# Designing a minibinder against arabinose 5-phosphate isomerase

The target is arabinose 5-phosphate isomerase.

Target sequence: MRVPGISDYKNRVIITGVGKNANIAAKASETFASLGIPSLYLNTGHYLHGDAGFIAPDDVLVHISRSGKTEEMLAVAKHLRQIRPNVKQILLHCNPELNSGIKFLFDYTFCTGLAKEIDEHNLAPTMSTTLLLALIDTFAINLSHERGFTPNDFLTFHPGGALGQQLRDAK

Starting binder: SLLQFIKLLVIILANAGDNPDTIALVINGLDILIEKFERDEGDFSEEDVEEFERTKAIYLRLKRYKQQ

Backbone model:
Amino acid sequence: MRVPGISDYKNRVIITGVGKNANIAAKASETFASLGIPSLYLNTGHYLHGDAGFIAPDDVLVHISRSGKTEEMLAVAKHLRQIRPNVKQILLHCNPELNSGIKFLFDYTFCTGLAKEIDEHNLAPTMSTTLLLALIDTFAINLSHERGFTPNDFLTFHPGGALGQQLRDAK
Amino acid sequence: SLLQFIKLLVIILANAGDNPDTIALVINGLDILIEKFERDEGDFSEEDVEEFERTKAIYLRLKRYKQQ
């Protein structure tokens, strides 16, 4: 992948989000791990109340926020910039009009475009979470392709799944 | 399906505006997925292959525009 800042395979990809985006972040970290990319979900509130120490100097922190303005996310981004200014911070969002002052907090920002929700009143996180998931899966695919991830690598990391069972049975 | 995911990324690319990070990520992802579709073409119906070719044509025009 030629996305700046996350091509180095030694960087862990730490993913965080609030509300429904926390669920997207947790799923995404599992997708990265499935593709051999070290990744962990970090609860945004836990960061603010003691878990900042989990972030290592070589980590990359990915924030998922529909608006790009989530208060807790901004608090994390500002604090992390102060204590670990060299950790790359990435924002995935759905706000084409996100202003430059907010973008300044992040080394990279990725925008899905405006995500009008598909429920009757356009309120429930539906389209936004779908597009954000597609975007972060694209990150995972880019990294996987750059690293030359193979079916054998997949079997190595999935000893308990159907493919893992086939490997054990073939012994 | 792979075709539906490709179409979704084309939509994201169309709506990315001038955001260079998004453009680079999505184009690289689309190129990877398009190569996968073409490699595995025998796995898809004629209708899906026709829709893929229309989607690819739209993508290539959009890619040129975004990379100017």

The binding effects described here are plausible, but they are predictions only: structures and outcomes alike were computed, not measured.

## Helix 1 and the start of helix 2

The first design carried L8F + D21E, a ring in helix 1 and a longer acid at the start of helix 2. Set against the best design so far, here the starting binder, its predicted binding was about the same. The binder's Leu8 had packed against the target's Leu131 and Ala134, while Phe8 met Thr130 and Leu131. Asp21 had touched Tyr108 and Phe110, and Glu21 touched Pro4 and Phe110. Both replacements kept the character of the original, greasy for greasy and acid for acid, which may be why little changed. Neither was carried forward.

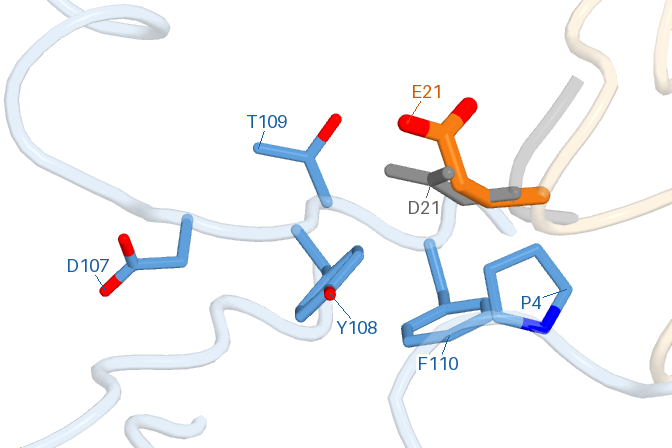
D21E on the binder, with the old side chain in gray, the new one in orange and the target's Pro4, Tyr108 and Phe110 among the residues in blue. In every panel, a dashed line is a polar contact in that particular model; some don't hold up in repeat predictions, and the text doesn't count them.

Next came I12V + I32V + L33F + E35A. Predicted binding went down against the best design so far, so the starting binder stayed in place. In helix 1, Ile12 had packed on the target's Thr112 and Leu131. In helix 2, Ile32 had touched Asn142 and His145, Leu33 had touched Ile141, and Glu35 had no steady partner. The model could not place the new side chains reliably. Valine is smaller than isoleucine, so the two valines may have filled their sites less well.

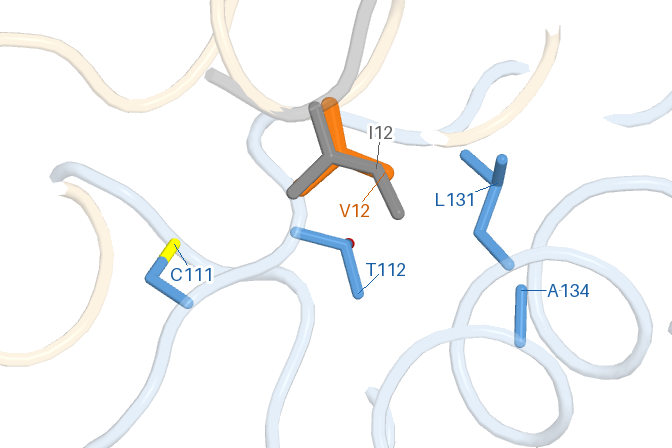
I12V beside the target's Thr112, Leu131 and Ala134.

The third design combined F5L + A16L + L25N + L33M. It was predicted to be a much weaker binder than the best design so far, and was dropped. Phe5 had sat on the target's Ala134, and Ala16, in the loop between the helices, had only grazed Cys111. Leu25, in helix 2, had packed on Phe110, Leu135, Thr138, Phe139 and Asn142, with its backbone hydrogen-bonded to Asn142. No trustworthy contacts came back for the replacements. Losing the aromatic ring at position 5 is one plausible cost, though four changes arrived together.

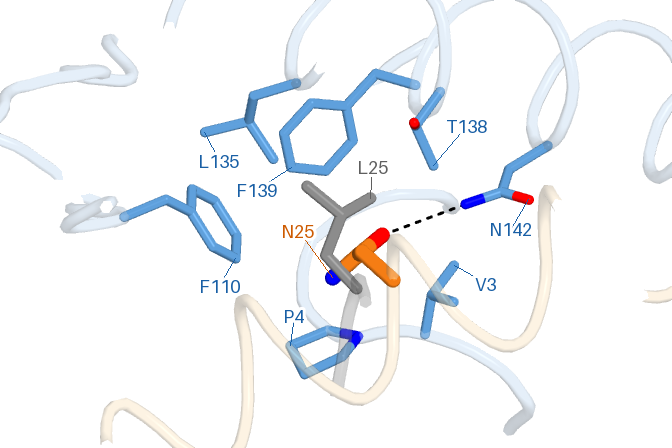
L25N near the target's Phe110, Leu135, Phe139 and Asn142.

## The strand at Phe110 and Cys111

L2H + T22L followed. Against the best design so far, its binding was predicted to be better, and both replacements were carried forward. Position 2 had no steady contact before or after. Thr22 had packed on the target's Phe110 while its side chain hydrogen-bonded to the backbone of Cys111; Leu22 kept Phe110 and gave up that bond. Nearby, Leu8 gained Thr130, Leu9 gained Ala134 and Ile12 gained Leu135, while Leu25 lost Phe110. A greasier side chain probably suits Phe110, but the share owed to His2 is unknown.

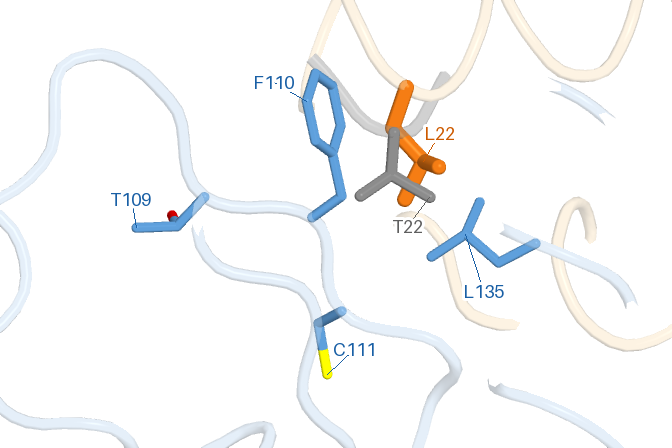
T22L beside the target's Phe110, Cys111 and Leu135.

On that new base, the next design tried F5R + L8M + N19M + N28V. Predicted binding fell sharply against the best design so far, and none of the four was kept. Phe5 had by now packed on the target's Ala134, Asp137 and Ile141, and Leu8 on Thr130 and Ala134. Asn19, in the loop, hydrogen-bonded through its side chain to the backbone of Thr109, and Asn28, in helix 2, bonded to Asn142 and touched Met1. The new arrangement was too uncertain to read. Methionine and valine are poor stand-ins for asparagine's hydrogen bonding, which may be part of the loss.

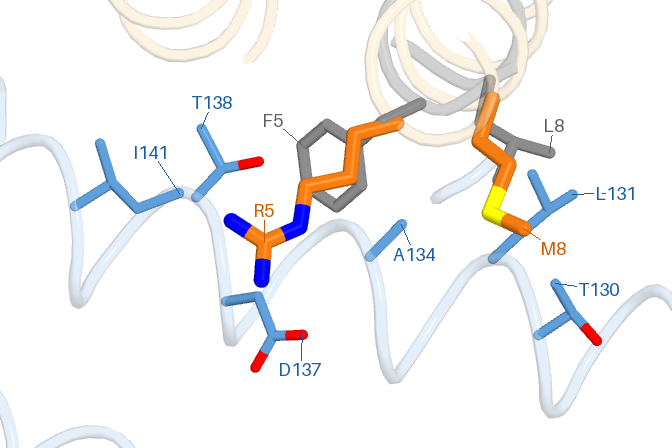
L8M and F5R near the target's Thr130, Ala134, Asp137 and Ile141.

## The far end of helix 2

K36F + F44Y changed the later part of helix 2 and the loop after it. The design was predicted to be a weaker binder than the best so far, which stayed unchanged. Neither original residue had a steady partner. Phe36 found the target's His145, while Tyr44 found nothing. Elsewhere, Leu25 regained Phe110 and Ile32 regained Asn142, but Leu8 lost Thr130, Asn15 lost Gly113 and Ile32 lost Ile141. With gains and losses this mixed, the contacts don't settle why binding dropped.

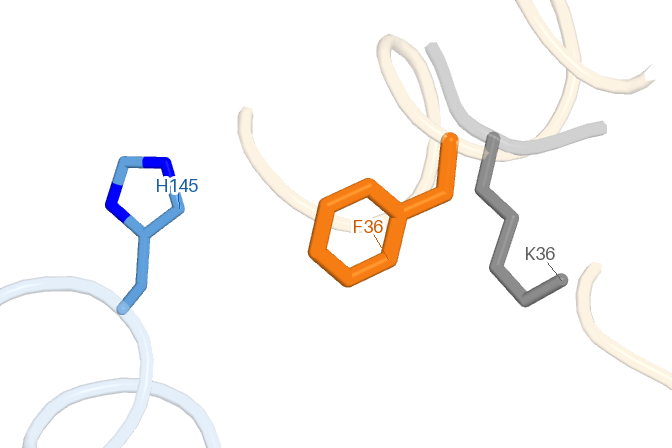
K36F beside the target's His145.

## Between Phe110 and Asn142

The next design held L8I + D21V + L22D + A24V. Compared with the best design so far, its binding was predicted to be far worse, and it was set aside. Asp21 had packed on the target's Pro4, Tyr108 and Phe110, Leu22 on Phe110, and Ala24 had lain lightly against Met1. None of the new contacts could be modelled with confidence. Putting a charge where leucine had met the ring of Phe110 is a likely cost, though not an isolated one.

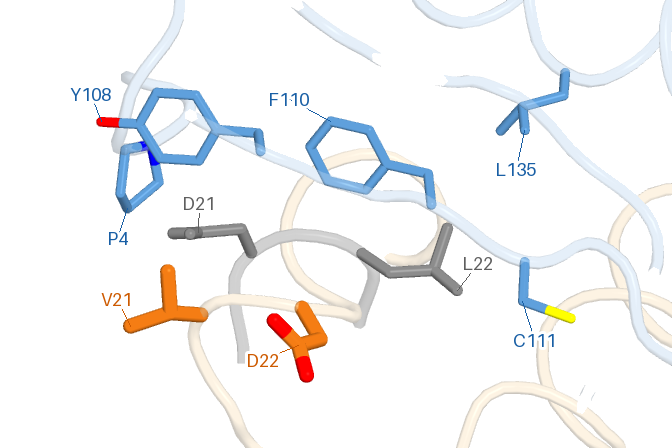
L22D and D21V, laid onto the earlier design's pose, with the target's Pro4, Tyr108, Phe110 and Leu135.

F5I + L8W + L25Y + N28R came next. Predicted binding dropped heavily against the best design so far, and nothing was carried forward. This time the complex could be read, in a shifted pose. Ile5 lost all of Phe5's steady contacts. Trp8 kept the target's Thr130 and Ala134 and added Leu131, and Tyr25 held on to Val3, Phe139 and Asn142, including the backbone hydrogen bond. Arg28 formed a salt bridge with Glu146 but lost asparagine's hydrogen bond to Asn142. The new charge pair evidently did not make up for the other changes; the lost ring at position 5 may be among them.

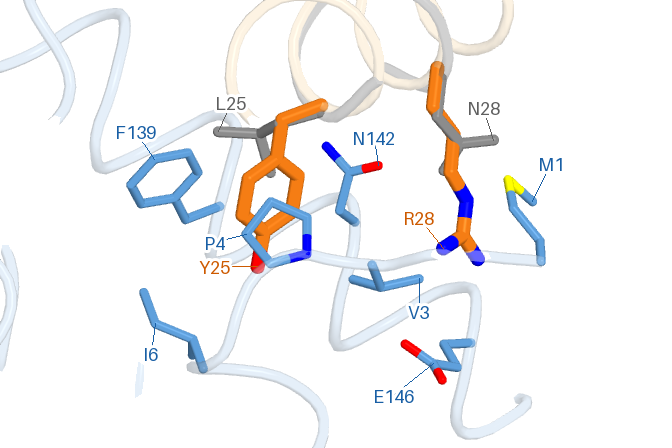
L25Y and N28R near the target's Met1, Val3, Asn142 and Glu146.

Then came L8M + N19G + L25P + L33V. It was predicted to bind far more weakly than the best design so far, which remained the base. The originals were Leu8 on the target's Thr130 and Ala134, Asn19 bonded to the backbone of Thr109, Leu25 on Val3, Phe139 and Asn142, and Leu33 on Ile141. No dependable picture of the new contacts emerged. Proline tends to disrupt helices, and position 25 lies within helix 2, so P25 is a natural suspect.

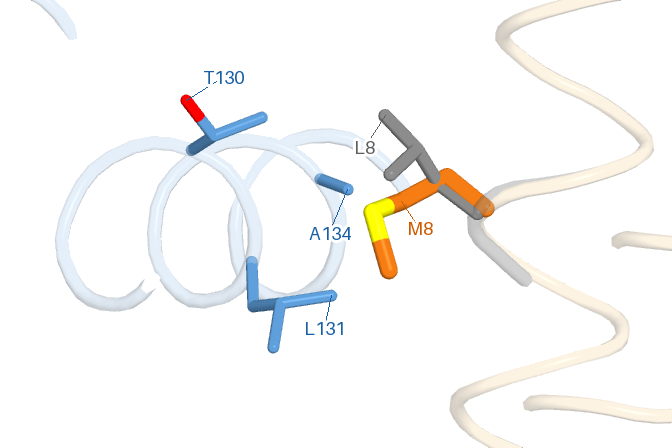
L8M, laid onto the earlier design's pose, beside the target's Thr130, Leu131 and Ala134.

The following design tested F5K + I11V + D21L + L22F. Its binding was predicted to be far below that of the best design so far, and all four were discarded. Phe5 packed on the target's Ala134, Asp137 and Ile141, Ile11 brushed Leu131, Asp21 met Pro4, Tyr108 and Phe110, and Leu22 sat on Phe110. The replacements' positions stayed unclear. A charged lysine is a poor match for Ala134 and Ile141, even with the acidic Asp137 close by, and the earlier F5R design fits that reading.

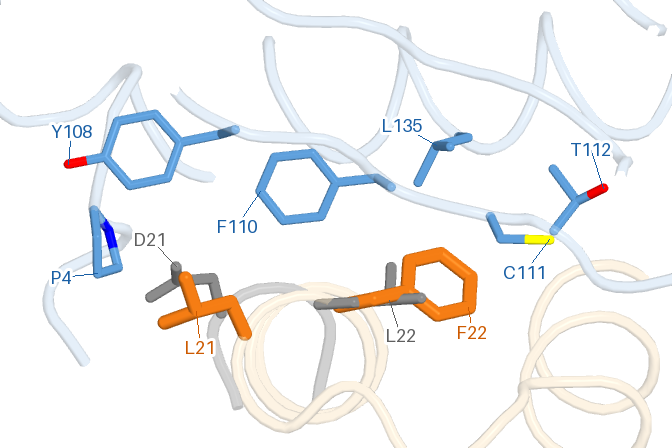
D21L and L22F near the target's Pro4, Tyr108, Phe110 and Leu135.

D21N + L25F + G29M + L33I stayed within helix 2. Predicted binding was far down on the best design so far, which again stood. Asp21 and Leu25 had the contacts already described, Leu33 packed on the target's Ile141, and Gly29 came only lightly against Thr138 and Asn142. The modelled contacts were unreliable afterwards. Methionine adds much bulk where glycine had lain close to the target, so crowding at position 29 is plausible.

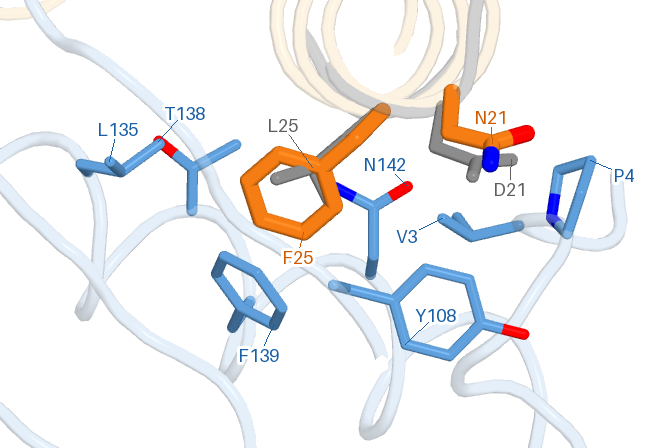
L25F and D21N, laid onto the earlier design's pose, with the target's Pro4, Tyr108, Phe139 and Asn142.

F5Y + L8E + L25N + K36F was next. It was predicted to be a stronger binder than the best design so far, and all four replacements were carried forward. Tyr5 kept only the target's Asp137, and Glu8 packed on Thr130 and Leu131. Asn25 kept Phe139 and the backbone hydrogen bond to Asn142, then added a second bond to Asn142 through its side chain. Phe36 had no steady contact. Ile11 gained Leu131, Leu22 gained Leu135 and Ala24 gained Met1. The polar match between Asn25 and Asn142 may help, yet L25N and K36F had each appeared in a weaker design, so their company seems to matter.

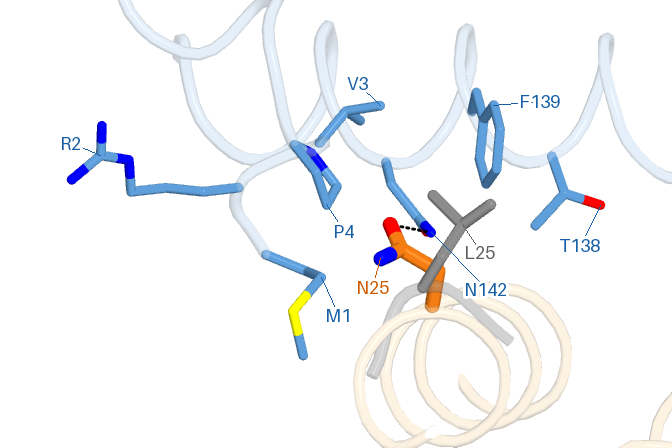
L25N beside the target's Met1, Phe139 and Asn142.

A smaller change, I11V + L22Q, followed. Set against the best design so far, its binding was predicted to be far worse, and neither replacement was kept. Val11 lost Ile11's hold on the target's Leu131. Gln22 kept Phe110 and hydrogen-bonded through its side chain to the backbone of Cys111, but lost Leu135. The pose shifted, with Asn15 newly bonded to the backbone of Thr112 and Asp21 back on Tyr108. The lost greasy contacts may have cost more than the new hydrogen bonds returned.

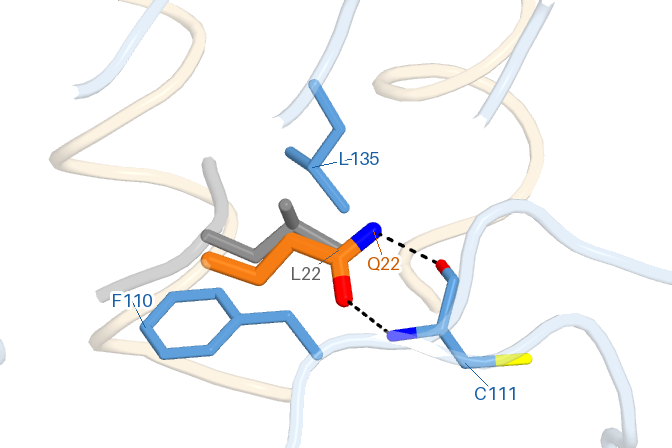
L22Q beside the target's Phe110, Cys111 and Leu135.

## The Ile141 side and beyond

The next design joined L33A + E35D + F44Y + K66Y, the last of these in helix 3. Predicted binding rose strongly against the best design so far, and all four were carried forward. Leu33 had only skimmed the target's Ile141, and Ala33 let go of it. The other three positions had no steady contact before or after. Asn25 gained Met1, while Tyr5 lost Asp137 and Gly29 lost a backbone hydrogen bond to Asn142. These contacts don't explain so large a gain, and Tyr44 had earlier been part of a weaker design.

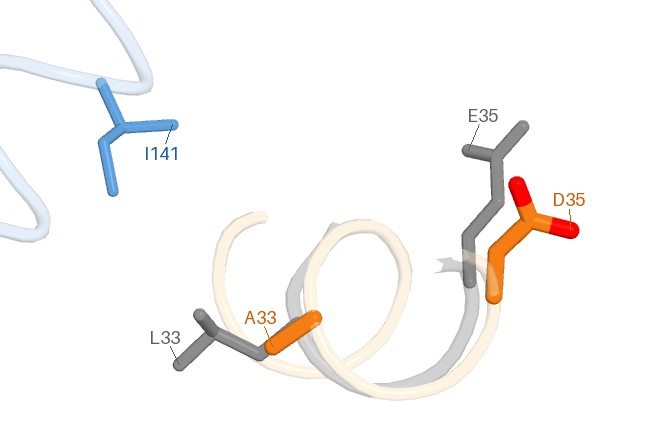
L33A and E35D near the target's Ile141.

## The Leu131 and Leu135 surface

H2L + I12F returned to helix 1. The design was predicted to be a far weaker binder than the best so far, and was not adopted. His2 had lightly met the target's Gln166, and Ile12 had packed on Thr112, Leu131 and Leu135. What replaced those contacts could not be resolved. Phenylalanine is larger than isoleucine and may not fit the same space, though undoing His2 could also have hurt.

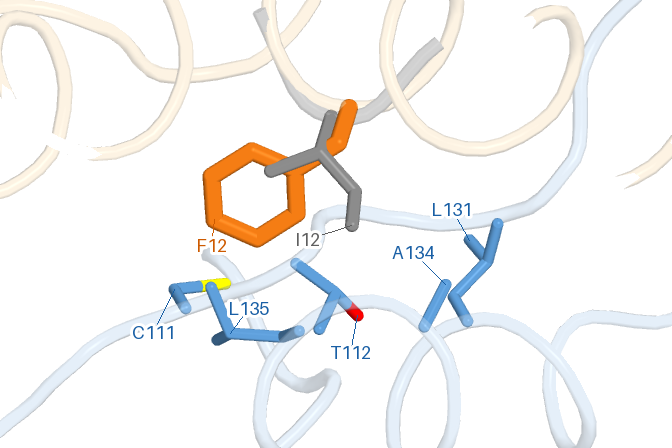
I12F, laid onto the earlier design's pose, beside the target's Thr112, Leu131 and Leu135.

A24F + G29A + I32V + R61N spread across helices 2 and 3. Predicted binding fell far below the best design so far, which was retained. Ala24 had packed on the target's Met1, Gly29 had lain near Thr138 and Asn142, Ile32 had held Ile141 and His145, and Arg61 had just reached His121. The altered contacts could not be trusted. A bulky ring in place of small Ala24 may have crowded Met1.

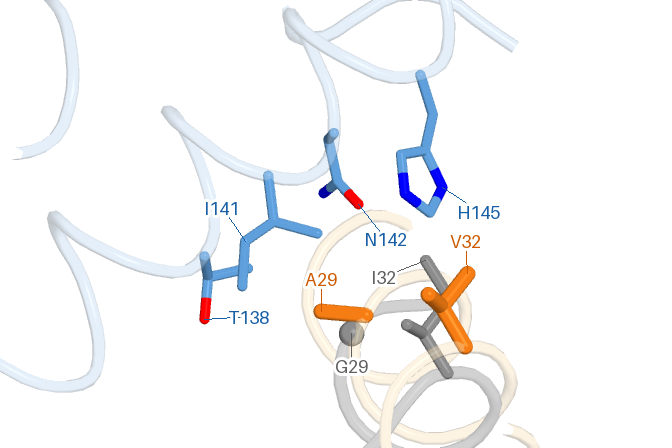
I32V and G29A near the target's Thr138, Ile141, Asn142 and His145.

L22F + N28E touched helix 2 alone. Against the best design so far, its binding was predicted to be far worse, and both were dropped. Leu22 had packed on the target's Phe110 and Leu135; Asn28 had packed on Met1 and Asn142 and hydrogen-bonded to Asn142. The replacements gave no clear contacts. Valine, arginine and now glutamate at position 28 all gave up asparagine's amide, which may be what Asn142 needs.

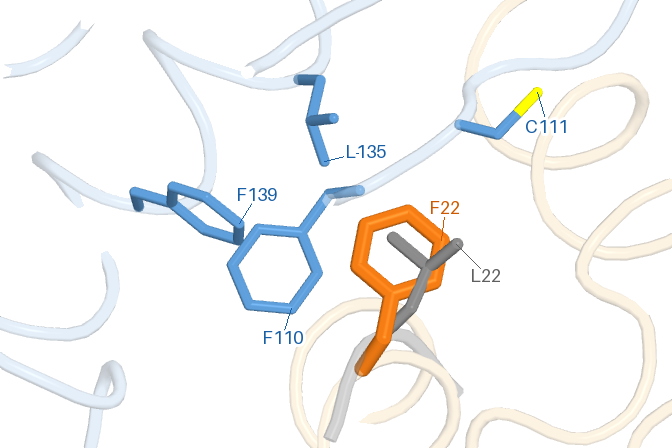
L22F, laid onto the earlier design's pose, beside the target's Phe110, Cys111 and Leu135.

I12L + N15L + D40K + R61Y was tried next. It was predicted to bind much more weakly than the best design so far, and none of it was kept. Ile12 had packed on the target's Thr112, Leu131 and Leu135, and Asn15 on Gly113. Asp40, in a loop, and Arg61 had only glancing contact with Asp169 and His121. The new contacts were left undefined. Leucine matches isoleucine in size but branches differently, so shape may matter at position 12.

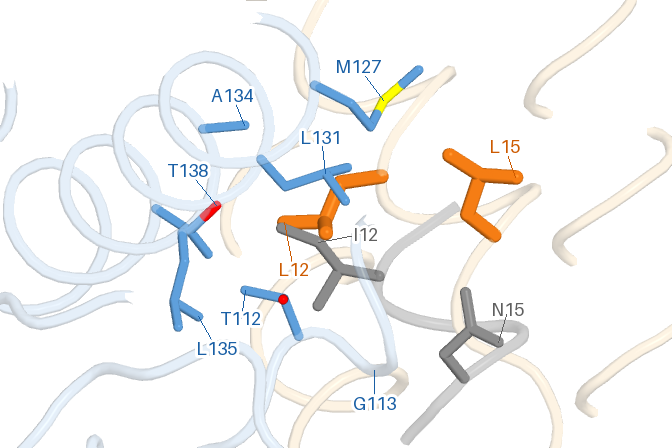
I12L and N15L near the target's Thr112, Gly113, Leu131 and Leu135.

## The finished interface

The overall best was the design that added L33A + E35D + F44Y + K66Y to the earlier gains, and its predicted binding was far stronger than the starting binder's.

Final binder: SHLQYIKELVIILANAGDNPDLIANVINGLDIAIDFFERDEGDYSEEDVEEFERTKAIYLRLKRYYQQ

In its modelled complex, Tyr5 packs on the target's Ala134, Ile141 and Gln166 and hydrogen-bonds to Thr138, while Glu8 bonds to Thr130. Asn25 reaches Met1, Phe139, Asn142 and the backbone of Arg2. Phe36 now rests on Leu167 and Ala170, and Ile58, in helix 3, meets His121 and Leu123.

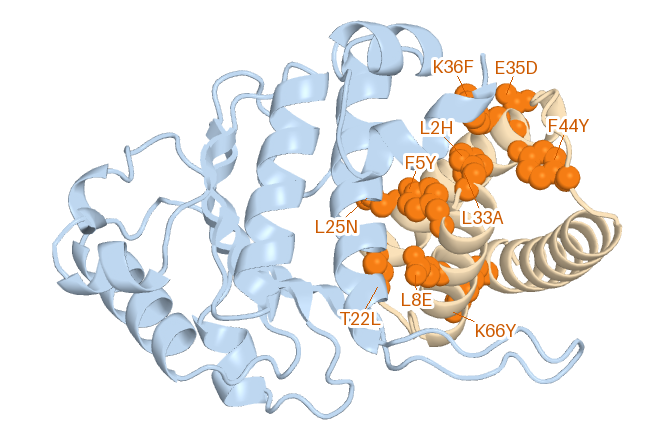
The whole final complex, with the target in pale blue, the binder in pale orange and the side chains that differ from the start as orange spheres.

## What this target wants from a binder

The predictions favor an aromatic residue at position 5, with tyrosine in the final design; leucine, isoleucine, lysine and arginine there all came in much weaker designs. They favor isoleucine at 11 and 12, facing the target's Leu131, since every substitute tried came with a loss. Position 8 is less settled: phenylalanine was neutral, and glutamate arrived with a gain.

In helix 2, they favor leucine at 22 against Phe110 and Leu135, rather than aspartate, glutamine or phenylalanine. An acid suits position 21, small residues suit 24 and 29, and isoleucine suits 32. Asparagine looks best at 19 and 28, where its side chain can hydrogen-bond to the target. At 25 it helped only in some company, while tyrosine, phenylalanine and proline all sat in much weaker designs.

Most of these replacements were tested in groups, so each preference is a lead, not a proven rule. The gain that came with Ala33, Asp35, Tyr44 and Tyr66 is a reminder that visible contacts don't account for everything.